The target is an archaeal ADP-ribose pyrophosphatase.

Target sequence: MSDDWPVRSTKTEFECPWFSVGYDEVETPDGSTSEYYWVDRPQDALAIVAIDGNDLVMVEQYRPKLRKHFLECPGGHVEGNESFEEGAARELREETGLSADKFNHLTTYYPTATARYERAVVVAEELKKGESIPDDQEFINWQYVPVNEAFDIAMNAPTTGWTLTPLLIASKRGYI

Starting minibinder: SRRPGRDLLPDIVEELHEIAREMGVSSDAVAAALMLMIADDADGISKEEEEAMAEQLAKLTPEQIQEIKERFNEIL

Computed backbone of the complex, before any changes:
């Protein structure tokens, strides 16, 4: 039997529209109790590995705190009652105007060990042009990038886990 | 870093509550100001979140926003 550490109580200490913070009182292996703080957010996130032959749909994102542009998979947050695949379809359409005939949720992971919110990786295949995005609402720079270039950029420069993780998972699973 | 890792979440939570009480504003408004300081985390801020934050920030004076930022700089 796994030796999960007992949770004696849990308390939310702060809650706002963007995040919540609380702690569990946890009995540690030495028999004492300690407070283990966590952070949660109301919506999980997802990244879309959108594949067109040997190309990926990638978006350019400037990250001011890092003073760098990153070439990232399209993505966003799950809304309402959406599945991860439904959210991926919506975000892909909203950011790029593309649709896909196939979506596969590959995995979900935590951003850090203190985070209770999750990030999903969803593969989109059989891309096609969908309904037009409203002309005046989106400033998303996206482009087709050959898979090898996407990896070269991500693997040979300081980058973020948000940039790397979807690519590595899709590659390990044989999609790219 | 020379220090062992330290969990700042308890300190941040205490300060959020204390500032809200002292200024007589909602804790949502204080959290919105905090998010201004730390915006551009890995996931960024969604459009829906931006609109909700703007509504809350409008409830604070520029002086209150600046004081909130200074108090969190003492922690962060």
């Amino acid at each position: 039997m796994s030796d999960d550490w007992p949770v004696r109580s849990t308390k939310t200490e702060f809650e706002c529209p963007w995040f919540s913070v609380g702690y569990d009182e946890v009995e540690t292996p030495d028999g004492s109790t300690s407070e283990y703080y966590w952070v949660d957010r109301p919506q999980d996130a997802l990244a879309i590995v959108a594949i067109d032959g040997n190309d990926l749909v990638m978006v350019e994102q400037y990250r001011p705190k890092l003073r760098k542009h990153f070439l990232e998979c399209p993505g966003g947050h799950v809304e309402g009652n959406e599945s991860f695949e439904e959210g991926a379809a919506r975000e892909l359409r909203e950011e790029t105007g593309l649709s896909a005939d196939k979506f596969n949720h590959l995995t979900t992971y935590y951003p850090t060990a203190t985070a209770r919110y999750e990030r999903a990786v969803v593969v989109a295949e059989e891309l096609k042009k969908g309904e037009s995005i409203p002309d005046d609402q989106e400033f998303i720079n996206w482009q087709y990038v050959p898979v090898n270039e996407a990896f070269d950029i991500a693997m040979n420069a300081p980058t973020t886990g948000w940039t790397l993780t979807p690519l590595l998972i899709a590659s390990k699973r044989g999609y790219i | 870093s020379r220090r062992p890792g330290r969990d700042l979440l308890p300190d941040i939570v205490e300060e959020l509550h204390e500032i809200a009480r002292e200024m007589g504003v909602s804790s949502d408004a204080v959290a919105a100001a905090l998010m201004l300081m730390i915006a551009d985390d890995a996931d960024g801020i969604s459009k829906e979140e931006e609109e909700a934050m703007a509504e809350q920030l409008a409830k604070l004076t520029p002086e209150q926003i600046q004081e909130i930022k200074e108090r969190f700089n003492e922690i962060l």

Nothing here comes from an experiment: all structures and effects on binding are computed predictions.

## Round 1: position 53

What happens with M to E at binder position 53, where methionine rests against the target's W18? The variant is predicted to bind worse than the start, with no reliable placement on the target. A charge probably makes a poor neighbour for the tryptophan ring.

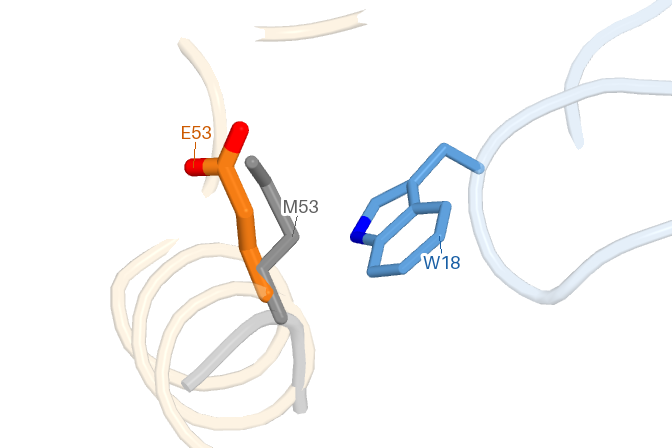
M to E at position 53 beside target W18, with the old side chain gray, the new one orange and the target blue. These views use one predicted model apiece and draw its polar contacts as dashes; some don't hold up in repeat predictions, and the text doesn't count them.

## Round 2: position 32

The binder's A32 also touches target W18, so how does A to L at position 32 fare? It is predicted to weaken binding, and the pose becomes uncertain. Leucine may be too bulky here.

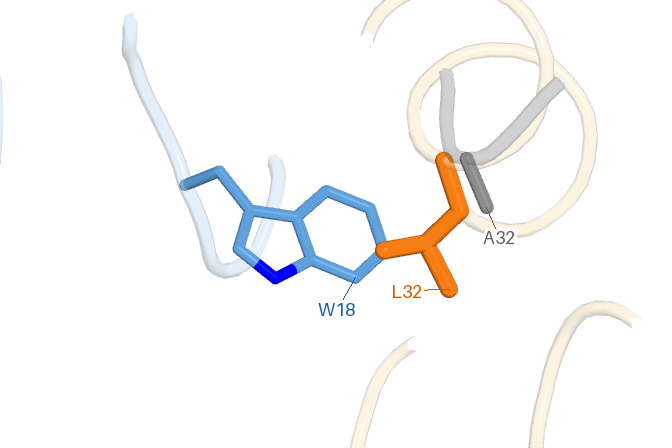
A to L at position 32 near target W18, overlaid on the earlier pose.

## Round 3: position 43

What about D to E at position 43, a binder loop residue salt-bridged to target R119? This change is predicted to be beneficial, and the variant becomes the current lead. Glutamate pairs with both R41 and R119 of the target and lies against its Y117, while binder A42 gains a backbone hydrogen bond to target W162. The shorter aspartate may have been a more awkward fit.

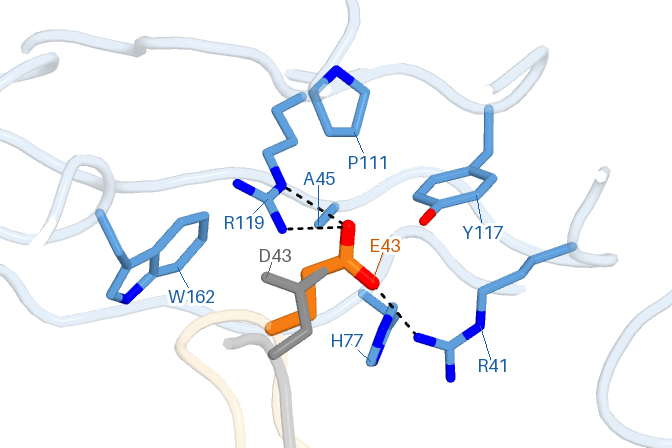
D to E at position 43 among target R41, Y117, R119 and W162.

## Round 4: position 7

Does D to A at position 7 matter, given that the aspartate only grazes target Y37? Binding is predicted to be worse than for the current lead. No dependable pose emerges, and so faint a contact does not explain the loss.

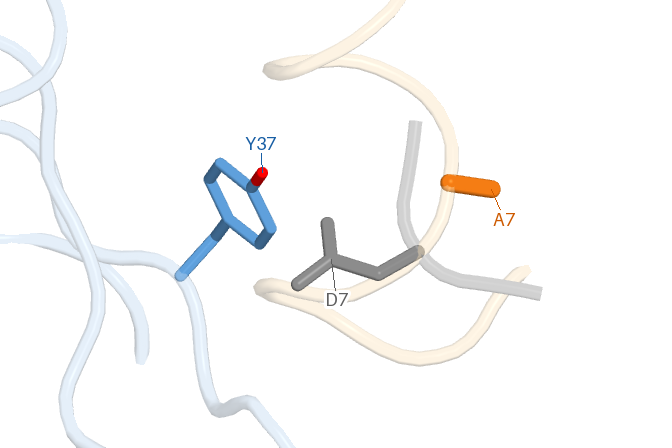
D to A at position 7 near target Y37.

## Round 5: position 17

What comes of H to F at position 17, where histidine touches target F14 and hydrogen-bonds to the backbone of target E13? The change is predicted to be neutral and is not kept. Phenylalanine retains the F14 contact without the bond. New backbone hydrogen bonds from the binder's loop to target H77 and R41 may offset this and some lost packing elsewhere.

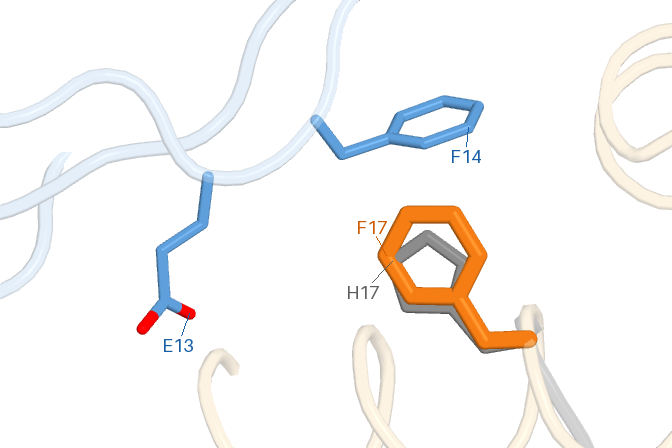
H to F at position 17 beside target E13 and F14.

## Round 6: position 16

Binder L16 sits against target F14 and F19, so what does L to I at position 16 do? Predicted binding is about the same, and the current lead stands. Isoleucine meets only F14, and binder H17 loses its hydrogen bond to target E13. Hydrophobic contact with F14 may be enough here.

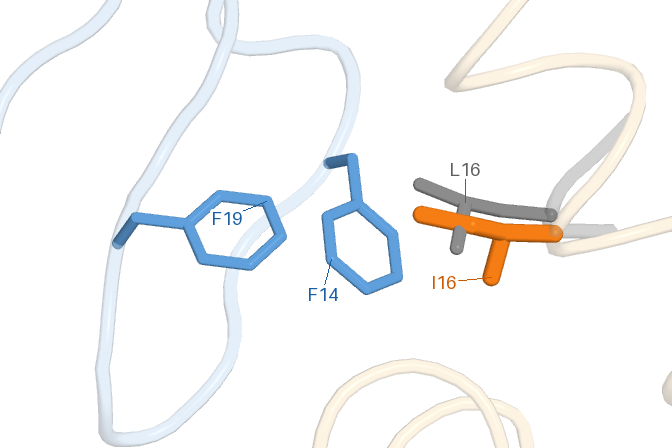
L to I at position 16 beside target F14 and F19.

## Round 7: position 40

How about D to M at position 40, where aspartate forms a salt bridge with target K65 and hydrogen-bonds to its backbone? This variant is predicted to bind far worse and cannot be placed with confidence. Methionine lacks the carboxylate behind both interactions, a likely cause.

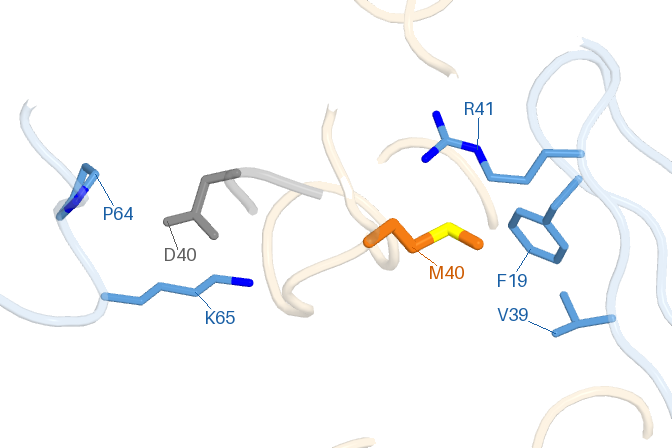
D to M at position 40 near target P64 and K65, overlaid on the earlier pose.

## Round 8: position 38

What follows from I to V at position 38, where isoleucine just brushes target K65? The change is predicted to be deleterious. Valine makes a backbone hydrogen bond to K65 and the binder's loop gains contacts, but others with target F19, P17 and R63 disappear. The smaller side chain may alter how the binder's second helix sits.

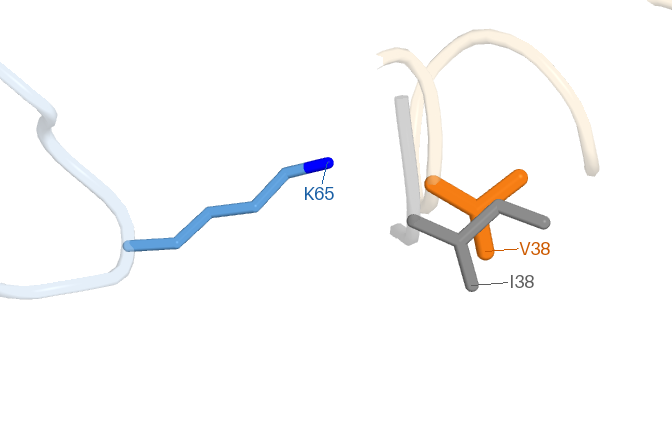
I to V at position 38 near target K65.

## Round 9: position 44

Binder G44 hardly reaches target R41 and H77, so what does G to P at position 44 bring? It is predicted to strengthen binding and joins E43 in the current lead. Proline nestles against target H77 and W162, with a backbone hydrogen bond to H77, though binder A42 loses one to target R63. The ring probably adds nonpolar contact and steadies the loop.

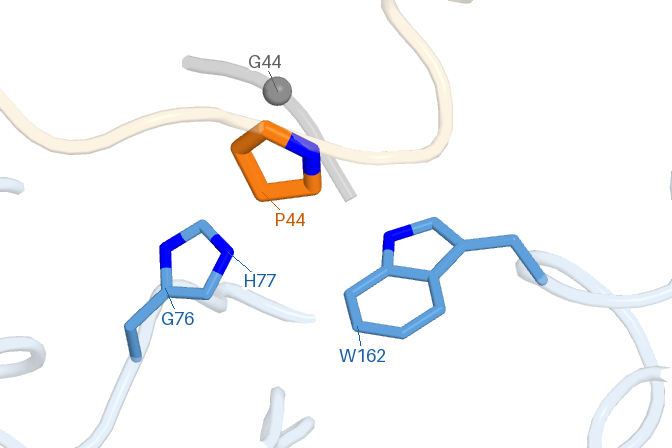
G to P at position 44 beside target G76, H77 and W162.

## Round 10: position 13

What is the effect of V to Y at position 13, where valine lies among target E13, F14 and V21? Binding is predicted to weaken sharply, and no trustworthy pose remains. A space that suits valine is probably too tight for tyrosine.

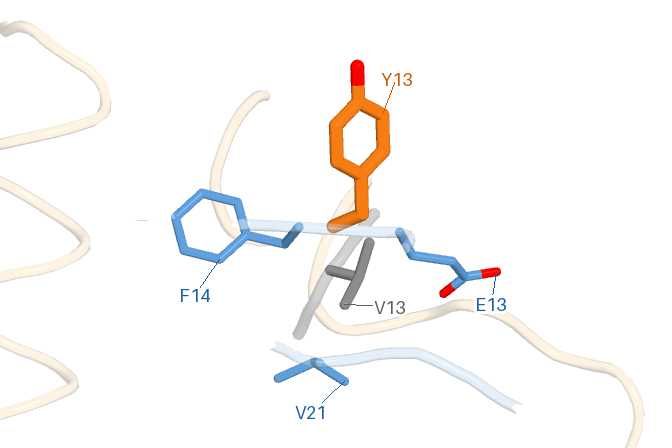
V to Y at position 13 among target E13, F14 and V21.

## Round 11: position 2

Does R to H at position 2, which has no lasting target contact, make a difference? It is predicted to be neutral, so arginine stays. Histidine finds no steady partner either, presumably because this end of the binder lies outside the interface.

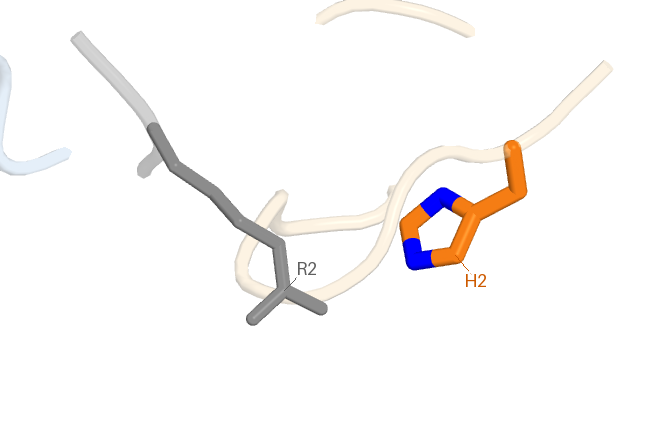
R to H at position 2, with the old binder overlaid on the new pose and no target residue close enough to draw.

## Round 12: position 38

With binder I38 still only skimming target K65, how does I to Q at position 38 turn out? The variant is predicted to bind far worse, and its placement is uncertain. That light contact explains little. Taken with the valine result, this suggests that isoleucine's hydrophobic bulk supports the binder's own structure.

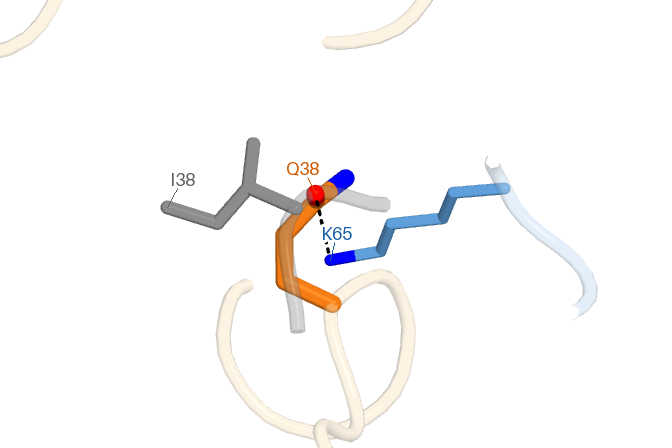
I to Q at position 38 near target K65.

## Round 13: position 42

What about A to L at position 42, where alanine touches target W162 from the end of the binder's second helix? This variant is predicted to bind better and becomes the current lead. Leucine lies along target R41, while binder E43 picks up contact with W162. The nonpolar stretch of the arginine side chain plausibly suits a larger hydrophobic partner.

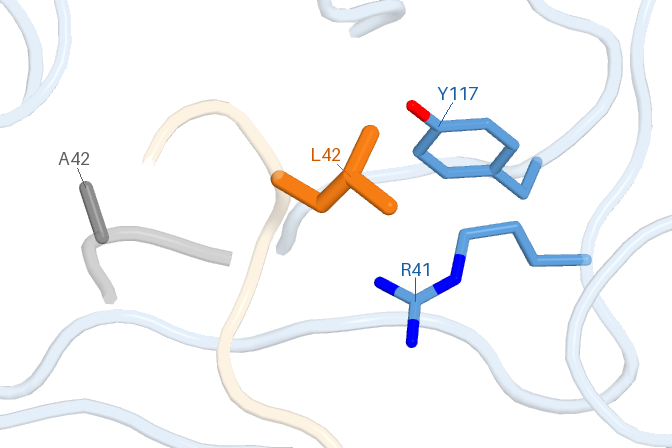
A to L at position 42 near target R41 and Y117, with the old binder overlaid on the new pose.

## Round 14: position 10

Binder P10 leans on target Y37, so what happens with P to K at position 10? Predicted binding barely moves, and proline is retained. Lysine keeps the Y37 contact and adds a salt bridge to target E35, but binder E43 loses its bridge to target R41. The gains and losses may cancel.

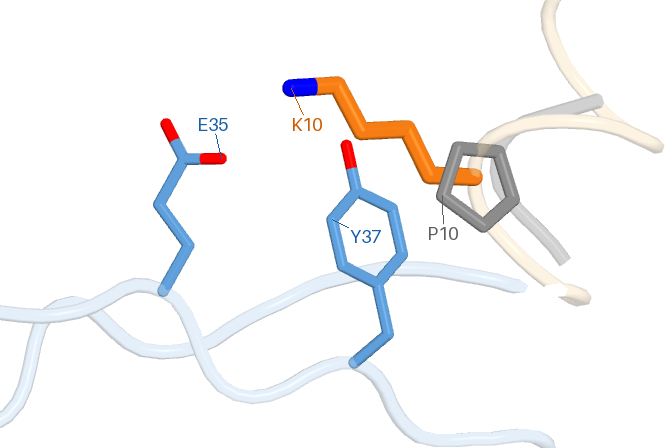
P to K at position 10 beside target E35 and Y37.

## Round 15: position 16

How does L to I at position 16 fare in the current lead, where leucine still meets target F14 and F19? Again it is predicted to be neutral and is left out. Isoleucine holds only F14, while binder H17 and E43 lose polar links to target E13 and R41, respectively. Those links appear dispensable.

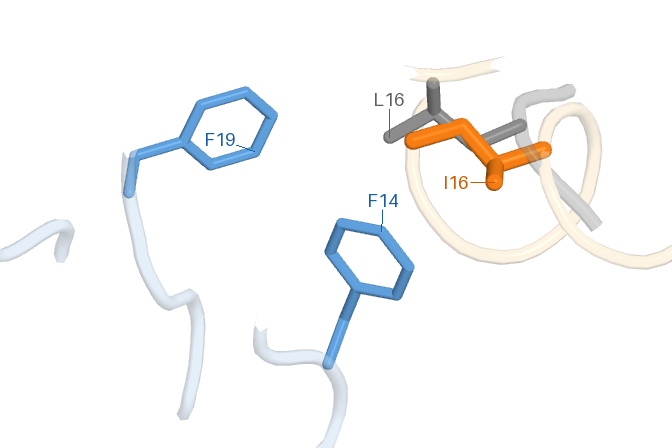
L to I at position 16 next to target F14 and F19.

## Round 16: position 28

What does D to F at position 28 do, where aspartate contacts target P17? It is predicted to be strongly deleterious. Phenylalanine touches both C16 and P17 of the target, but binder D40 loses a backbone hydrogen bond to target R63, and binder E43 its salt bridge to target R41. The ring may nudge the binder out of place, though the contacts do not explain so large a drop.

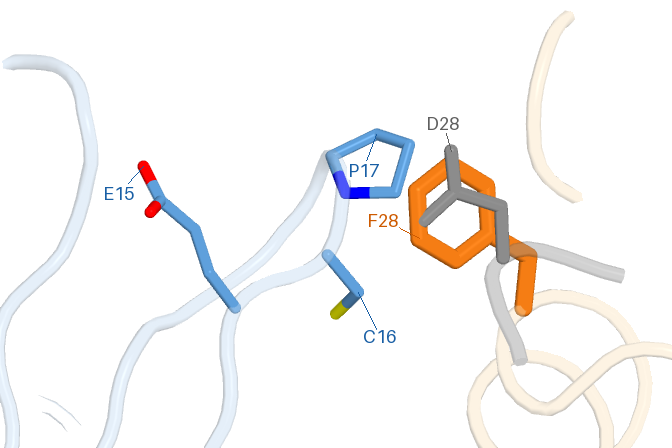
D to F at position 28 beside target E15, C16 and P17.

## Round 17: position 43

What results from E to G at position 43, where glutamate bridges to target R41 and R119 and touches target A45, Y117 and W162? The variant is predicted to bind far better and takes over as the current lead. Glycine scarcely reaches R119, but binder D40 gains a salt bridge to target R63, and binder L42 gains contact with target F19 and a backbone hydrogen bond to R41. Glycine probably lets its neighbours settle better than either acidic residue does.

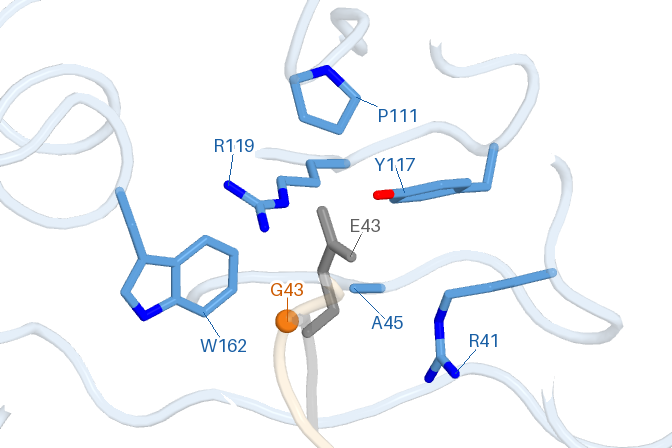
E to G at position 43 among target R41, Y117, R119 and W162.

## Round 18: position 6

Binder R6 has no consistent target contact, so does R to S at position 6 register? Binding is predicted to stay about level, and the change is not adopted. Serine makes no steady contact either, and binder L42 loses its touch on target F19 at no evident cost.

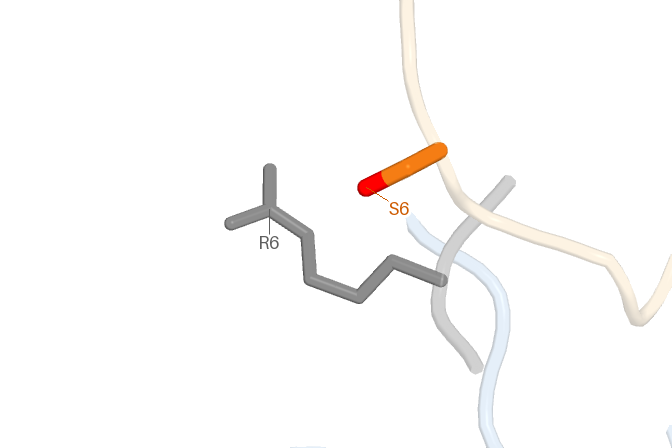
R to S at position 6, with the old binder overlaid on the new pose and no target residue close enough to draw.

## The best design

Which variant ranks highest? It is the one from round 17, predicted to bind far better than the start. Relative to that sequence, it carries A to L at position 42, D to G at position 43 and G to P at position 44.

Final sequence: SRRPGRDLLPDIVEELHEIAREMGVSSDAVAAALMLMIADDLGPISKEEEEAMAEQLAKLTPEQIQEIKERFNEIL

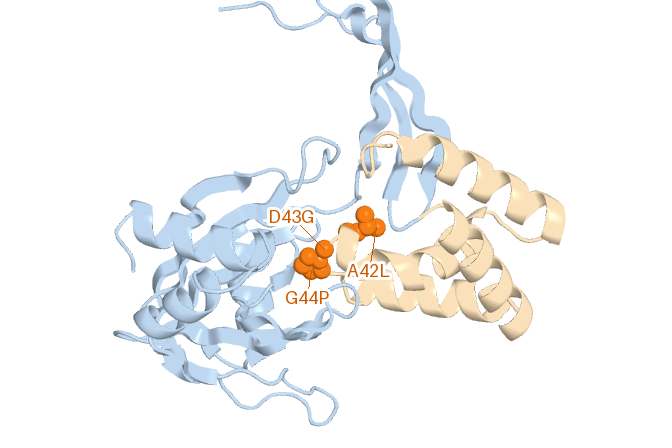
The whole final complex, with the target pale blue, the binder pale orange and the side chains that differ from the start as orange spheres.

## What the target wants

What do the predictions favor in a binder? They favor closely fitted, largely nonpolar cover for the target's F14, W18, F19, V21 and Y37. Binder L9, V13, L16, A31, A32, M35 and M53 supply much of it, and isoleucine serves about as well at position 16. By the target's basic R63 and K65, they favor keeping an acid at binder position 40, next to D41, which also forms a salt bridge.

The predicted gains lie where the binder's second helix runs into a loop: a hydrophobic leucine at 42 against target R41, a flexible glycine at 43, and a rigid proline at 44 against target W162. How this segment sits seems to matter more than salt bridges from position 43.

The predictions argue against bulky side chains at binder positions 13, 28 and 32, a negative charge at 53, and a smaller or polar residue at 38. Like I38, D7 is best kept despite its faint contact, while positions 2, 6, 10 and 17 tolerate the changes tried without predicted benefit.